The binder covered a patch of an Imm7 family immunity protein where helices met strands. Aromatic and aliphatic side chains made up much of this surface, with charged groups on the neighboring strands and loops.

Target sequence: MFEYHGWAVVHQDPYEDDNARLQQIVEELRKVITEYGDGSGVTDVRWINGHCMVWFAGCPNHRHDCVFGLFAWLAGHAPGSYGLLYIRDDESPDYNNAFEVWCLRRGRVEVRLDPFLSPCIPVLEDEHDPLKA

Starting minibinder, 65 residues: SSEDAMWIENLIVFIKHGRMSKKMLLRLLKYIKDEKIRKRLQKIVKELDLKGIAKEFEKVVEEMQ

All structures were predicted, and every effect on binding was computed from those models, not measured.

The binder's first helix lay across the target's Phe68, Ala72, Trp102 and Val109. The following loop passed the target's Asp65, Asp89 and Glu100, and the second helix rested against its Tyr36 and Trp73. Each variant was made from the best design so far, called the baseline. Below, mutated positions belong to the binder, and the partners they contact belong to the target.

## Variant 1: positions 13 and 19

After glutamate was put in place of Val13 and glycine in place of Arg19, the binder was predicted to lose affinity relative to the baseline. Val13, in the first helix, had packed on the target's Trp102 and Val109, which glutamate only grazed. Arg19, in the loop, had lain against Phe68 and Trp102 and formed salt bridges with Asp89 and Glu100, all beyond what glycine could supply. Either mutation could have contributed, and neither was kept.

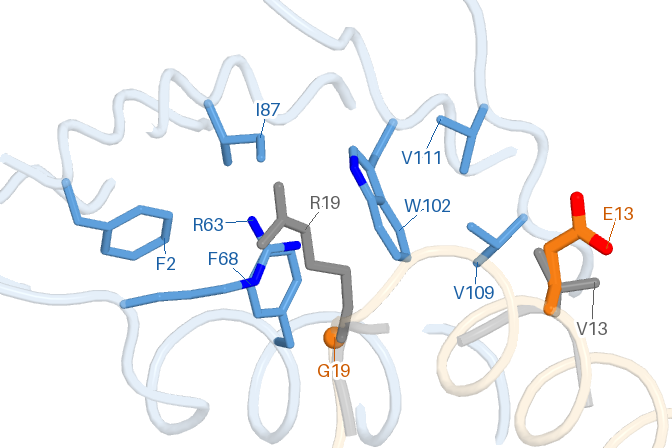
Glu13 and Gly19 near the target's Phe68, Trp102 and Val109, with old side chains in gray, new ones in orange and target residues in blue. These views use one predicted model apiece and draw its polar contacts as dashes; only those that persist from model to model count as bonds in the text.

## Variant 2: position 14

Binding was examined with methionine in place of Phe14, and the computed result was a gain over the baseline. Phe14, in the first helix, had sat among the target's Phe68, Phe71, Ala72, Trp102 and Val109. Methionine kept these partners except Phe71. Elsewhere, the binder's Met20 came to rest on Phe68, and its Trp7 gained a hydrogen bond to the Ala72 backbone. A flexible hydrophobic chain may have let the helix settle better than a rigid ring did. Met14 was carried forward.

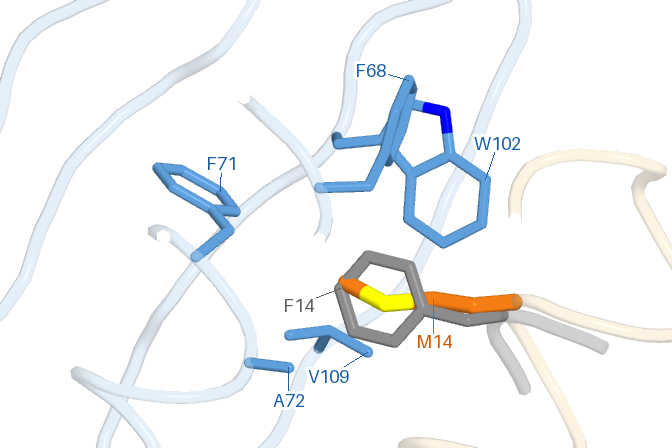
Methionine in place of Phe14, among the target's Phe68, Phe71, Ala72, Trp102 and Val109.

## Variant 3: positions 9 and 19

With lysine in place of Glu9 and proline in place of Arg19, predicted binding went down sharply. Glu9, in the first helix, had formed a salt bridge with the target's Arg108, whereas the like-charged lysine found no stable partner. Proline touched Phe2, Arg63 and Phe68 but could not pair with Asp89 or Glu100. Charge pairing was lost at both sites, so the cost could not be assigned to either. The baseline stood.

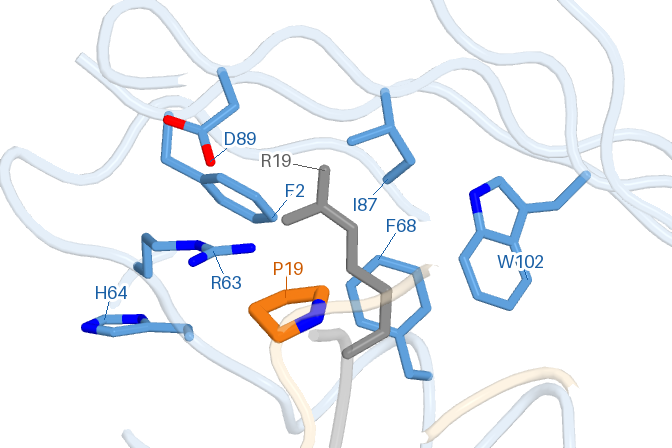
Proline in place of Arg19, with the target's Phe2, Arg63, Phe68 and Asp89.

## Variant 4: position 21

For threonine in place of Ser21, the modelled binding outlook was negative. This loop serine had hydrogen-bonded to the target's Asp65 through both its side chain and its backbone. Threonine kept the side-chain bond and added some packing, but lost the backbone bond. Its extra methyl group may have nudged the loop out of position, and serine was retained.

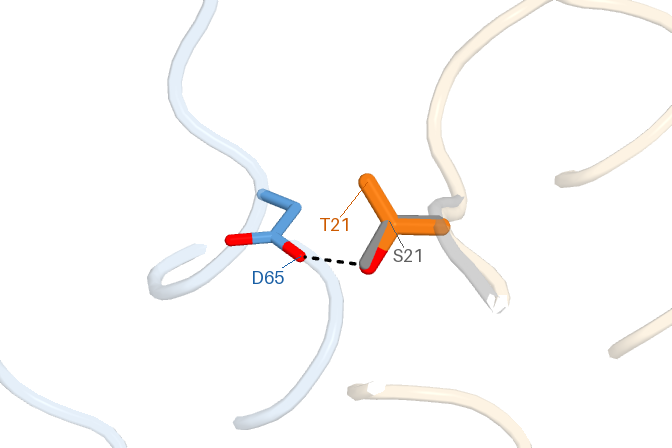
Threonine in place of Ser21, beside the target's Asp65.

## Variant 5: position 28

The mutant with alanine in place of Leu28 was expected to bind far less avidly than the baseline. Leucine had reached from the second helix to the target's Tyr36, Gly69, Ala72 and Trp73, while alanine scarcely reached Tyr36. The short side chain probably left the space between the target's helices unfilled. The mutation was dropped.

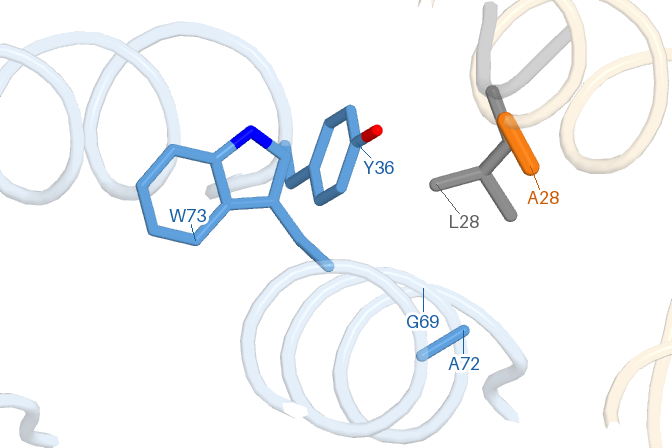
Alanine in place of Leu28, facing the target's Tyr36, Gly69, Ala72 and Trp73.

## Variant 6: position 27

After histidine was put in place of Arg27, the binder showed a predicted loss in affinity. Arginine, in the second helix, had packed on the target's Tyr36. Histidine did so too and added a hydrogen bond to Glu35, although the binder's Trp7 lost its bond to the Ala72 backbone. These contacts did not clearly explain the loss, but a long, positive side chain may have been the better neighbor for acidic Glu35. Arg27 stayed.

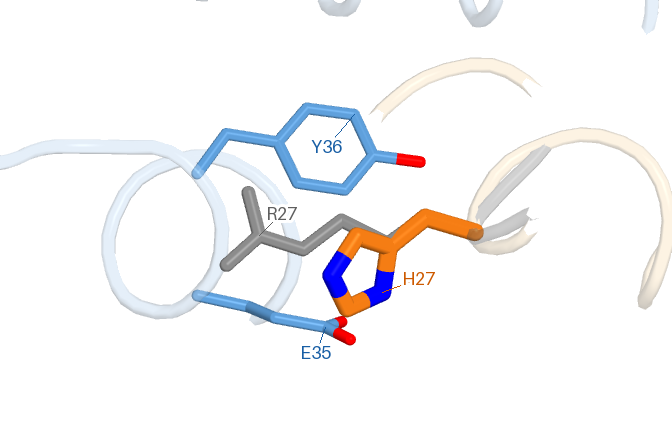
Histidine in place of Arg27, next to the target's Glu35 and Tyr36.

## Variant 7: position 19

Binding was modelled with asparagine in place of Arg19, and the result was a large loss relative to the baseline. Asparagine only brushed the target's Arg63, giving up the salt bridges to Asp89 and Glu100 and the packing on Phe68 and Trp102. The binder's Val13 also slipped off Trp102. Polarity without length or charge appeared insufficient, and the variant was set aside.

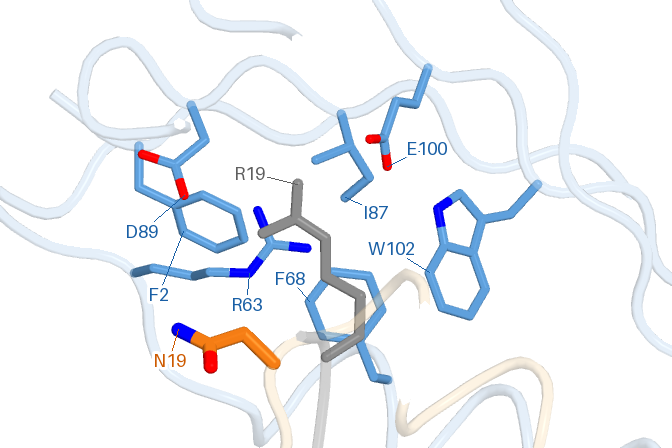
Asparagine in place of Arg19, with the target's Arg63, Phe68, Asp89, Glu100 and Trp102.

## Variant 8: position 17

With phenylalanine in place of His17, computed binding stayed about where it was. Both rings packed on the target's Trp102 and Val111 from the end of the first helix. The contact seemed to depend little on whether the ring was polar, and the baseline kept histidine.

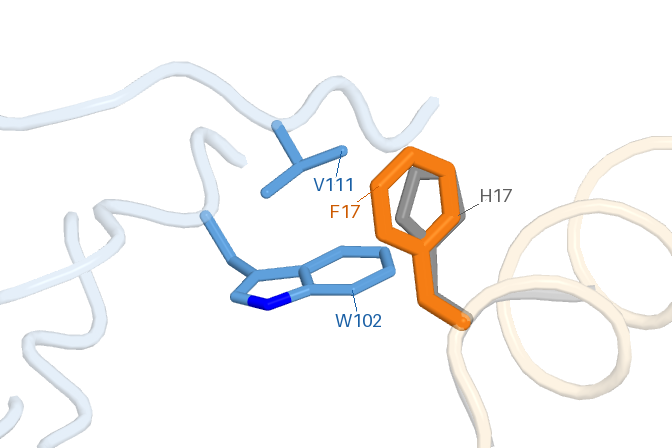
Phenylalanine in place of His17, against the target's Trp102 and Val111.

## Variant 9: positions 19 and 24

For glycine in place of Arg19 together with glutamine in place of Met24, the predicted outlook was strongly negative. Met24, in the second helix, had packed on the target's Tyr36, Asp65 and Gly69. The variant could not be placed reliably on the target, so its contacts could not be read. Removing the arginine while making a packing residue polar may have weakened neighboring footholds at once. Neither mutation was kept.

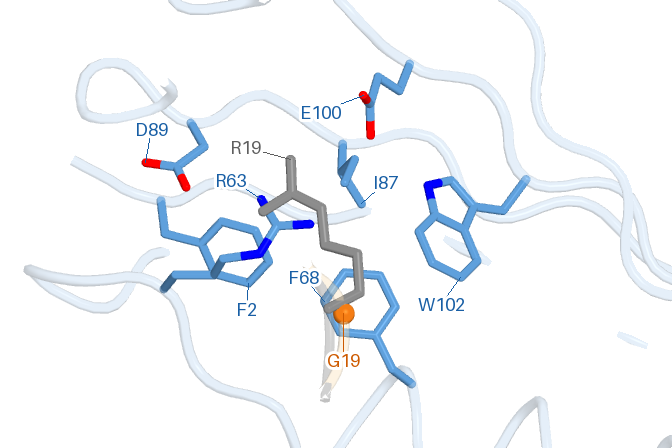
Glycine in place of Arg19, shown with the target's Phe68, Asp89, Glu100 and Trp102.

## Variant 10: position 19

The mutant carrying only glycine in place of Arg19 was predicted to bind much less avidly than the baseline. The salt bridges disappeared, and glycine made only glancing contact with the target's Arg63, Asp65, Phe68 and Trp102. A new backbone hydrogen bond from the binder's His17 to Arg63 did not compensate. This mutation was thus enough for a large modelled loss without any change at Met24, and it was discarded.

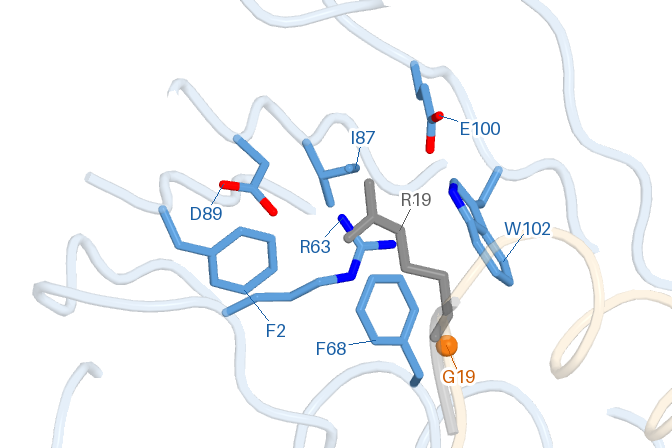
Glycine in place of Arg19, near the target's Arg63, Phe68, Asp89, Glu100 and Trp102.

## Variant 11: position 13

After alanine was put in place of Val13, predicted affinity was roughly level with the baseline. Valine had been packing only on the target's Trp102 in this baseline, and alanine preserved that contact. A methyl group was apparently enough here but offered no advantage, so valine remained.

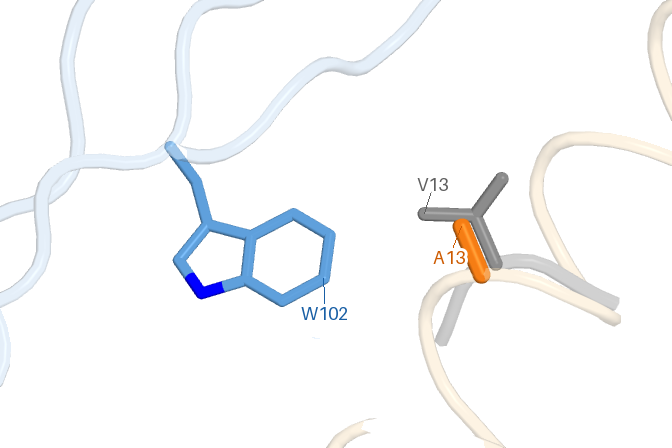
Alanine in place of Val13, against the target's Trp102.

## Variant 12: position 27

Binding was examined with phenylalanine in place of Arg27, and the prediction was a large loss. The ring touched more of the target than arginine had, adding Val32 and Glu35 to Tyr36. However, the binder's adjacent Leu28 lost its packing on Tyr36 and Ala72. The ring may have displaced the second helix, and like histidine it lacked arginine's reach and full positive charge. The baseline was unchanged.

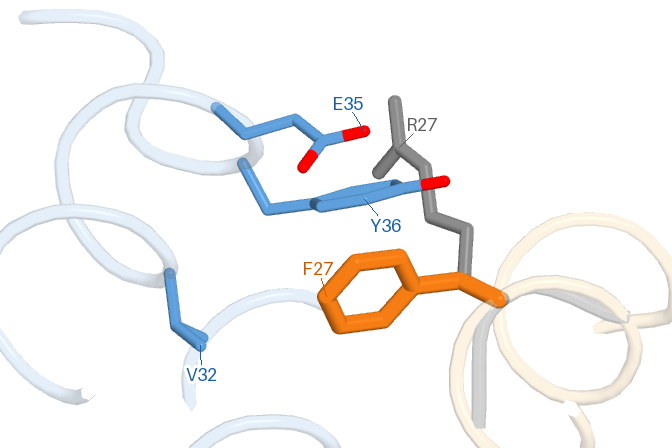
Phenylalanine in place of Arg27, with the target's Val32, Glu35 and Tyr36.

## Variant 13: position 19

With isoleucine in place of Arg19, modelled binding fell steeply. Isoleucine preserved the packing on the target's Phe68 and Trp102 but not the salt bridges, and a new hydrogen bond from the binder's His17 to Glu100 did not make up the difference. This suggested that arginine's charged tip mattered beyond its hydrocarbon stem. Arginine was retained.

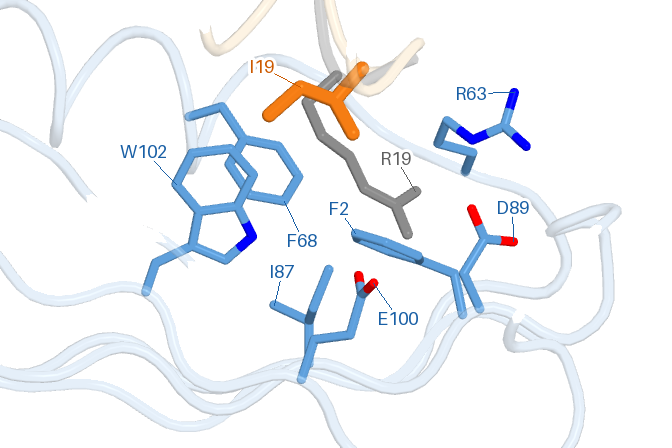
Isoleucine in place of Arg19, with the target's Phe68, Asp89, Glu100 and Trp102.

## Variant 14: position 14

For arginine in place of Met14, the computed outlook was very unfavorable. Methionine had nestled among the target's Phe68, Ala72, Trp102 and Val109, whereas the variant had no dependable bound arrangement. Burying a charge among these nonpolar groups was the likely problem, since both phenylalanine and methionine had been accommodated. Met14 stayed.

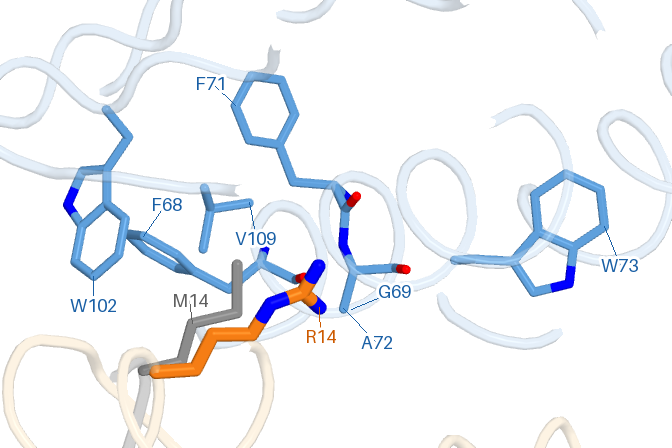
Arginine in place of Met14, laid onto the baseline's pose among the target's Phe68, Ala72, Trp102 and Val109.

## Variant 15: position 7

The mutant with arginine in place of Trp7 was expected to bind more avidly than the baseline. Tryptophan, early in the first helix, had packed on the target's Gly76 and hydrogen-bonded to the Ala72 backbone. Arginine kept the packing and bonded to the backbone of Gly76 instead. Carbonyl groups at the end of a helix often welcome a positive donor, which may explain the gain. Arg7 joined the baseline.

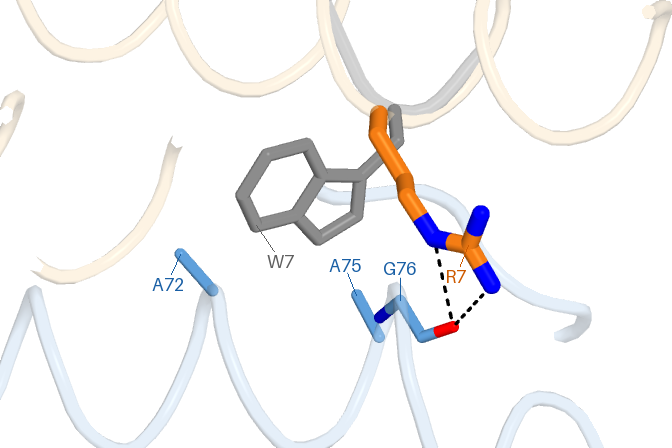
Arginine in place of Trp7, near the target's Ala72, Ala75 and Gly76.

## Variant 16: positions 9 and 19

After methionine was put in place of Glu9 and asparagine in place of Arg19, predicted affinity fell far below the baseline. Methionine made no lasting contact where glutamate had paired with the target's Arg108, and asparagine again only skimmed Arg63. Asn19 alone had already produced a large modelled loss, so the contribution of Glu9 remained unresolved. Both mutations were dropped.

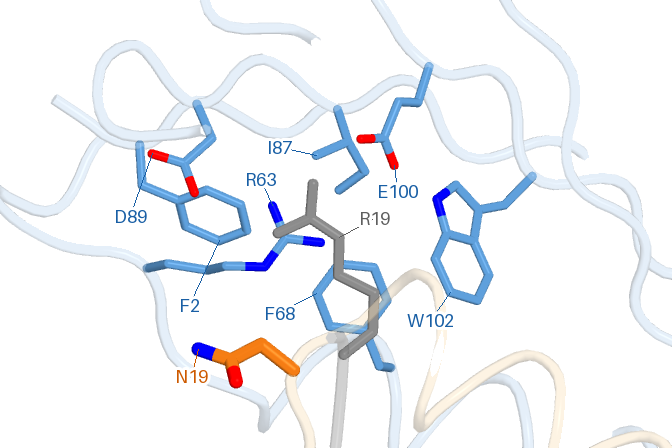
Asparagine in place of Arg19, near the target's Arg63, Asp89, Glu100 and Trp102.

## Variant 17: position 31

Binding was modelled with tryptophan in place of Tyr31, and the result was near parity with the baseline. Both side chains packed on the target's Trp73 and His77 from the second helix. Tyrosine's hydrogen bond to the target's Glu28 was lost with little apparent cost, suggesting that aromatic packing was the main role here. Tyrosine was kept.

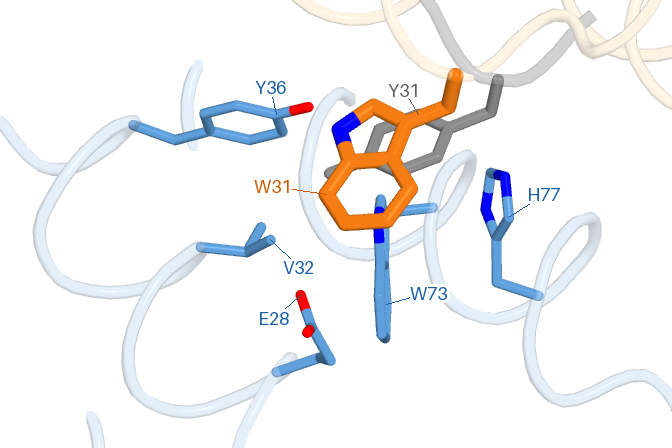
Tryptophan in place of Tyr31, with the target's Glu28, Trp73 and His77.

## Variant 18: positions 1 and 28

With glycine in place of Ser1 and glutamine in place of Leu28, predicted binding went up. Neither residue at the binder's N-terminus made a steady contact with the target. Leucine had packed on Tyr36, Ala72 and Trp73, while glutamine stayed against Ala72 and hydrogen-bonded to Tyr36 and the Gly69 backbone. The binder's Arg7 meanwhile lost its bond to Gly76. Unlike alanine, glutamine was long enough to span the site, and its amide found polar partners. That offered a plausible explanation, but the mutations were not tested separately, and both were carried forward.

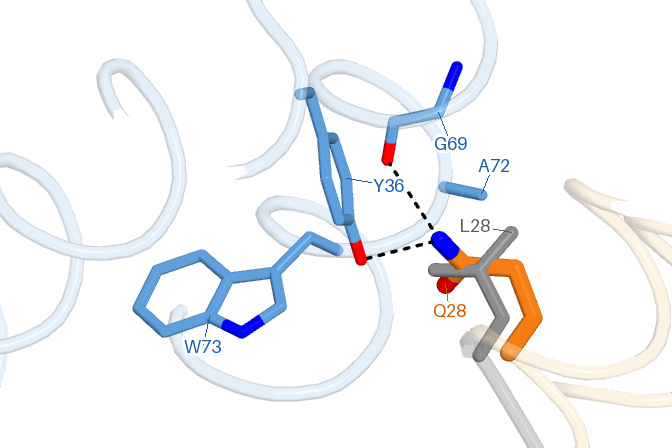
Glutamine in place of Leu28, among the target's Tyr36, Gly69, Ala72 and Trp73.

## Variant 19: position 19

For leucine in place of Arg19, the predicted binding outlook was negative. Leucine packed on the target's Arg63, Phe68 and Trp102 but left Asp89 and Glu100 without their salt bridges. The loss was less severe than with isoleucine, though measured against a different baseline model. Hydrophobic contact again seemed to replace only part of arginine's role, and Arg19 stayed.

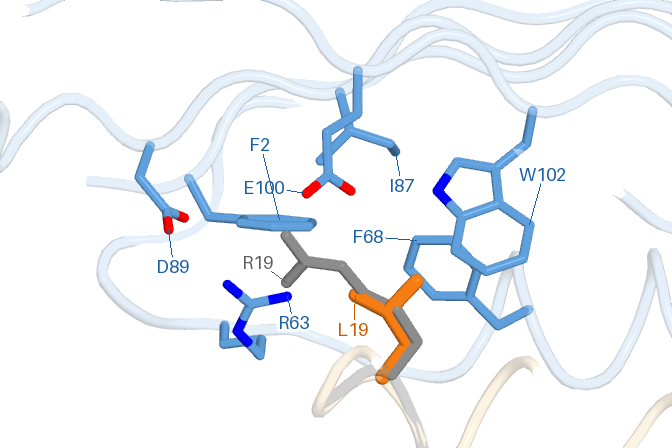
Leucine in place of Arg19, with the target's Arg63, Phe68, Asp89, Glu100 and Trp102.

## The final design

The best design was variant 18, which carried Gly1, Arg7, Met14 and Gln28. It was predicted to bind far better than the starting binder, and its interface was modelled with confidence. In that model, the binder's Met14 also reached the target's Phe71, and its Arg27 formed a salt bridge with Glu35.

Final sequence: GSEDAMRIENLIVMIKHGRMSKKMLLRQLKYIKDEKIRKRLQKIVKELDLKGIAKEFEKVVEEMQ

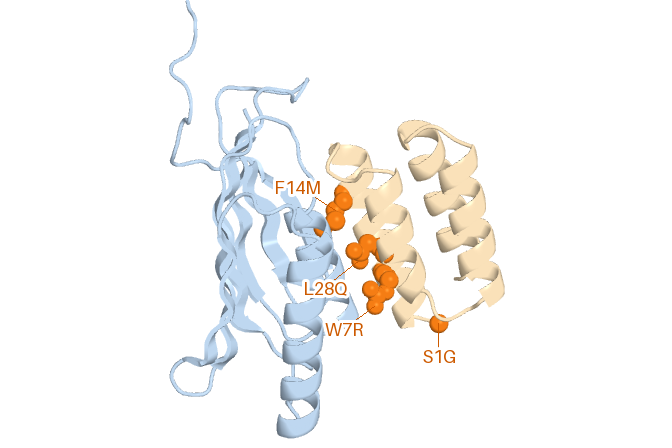
The whole final complex, with the target in pale blue, the binder in pale orange and the side chains that differ from the start as orange spheres.

## What this target wanted from a binder

The predictions most consistently favored arginine at binder position 19, packing on the target's Phe68 and Trp102 and pairing with Asp89 and Glu100, despite the like charge of nearby Arg63. They also favored a flexible hydrophobic side chain at position 14, with methionine ahead of phenylalanine. Position 28 called for enough length to reach between the target's Tyr36 and Ala72, and the best design did this with a hydrogen-bonding glutamine.

Around these positions, the models preferred arginine at 7 near the target's Gly76, serine at 21 against Asp65, and arginine at 27 beside Glu35 and Tyr36. Positions 17 and 31 each accepted another aromatic ring, and position 13 accepted valine or alanine. The binder's Glu9 and Met24 were never mutated alone, and its Asn10, which bonded to the backbone of the target's Gly107 and Val109, was never mutated, so their value rested on modelled contacts.

The predictions argued against an uncharged residue at 19, a buried positive charge at 14, a very short side chain at 28, a ring at 27 and a branched side chain at 21.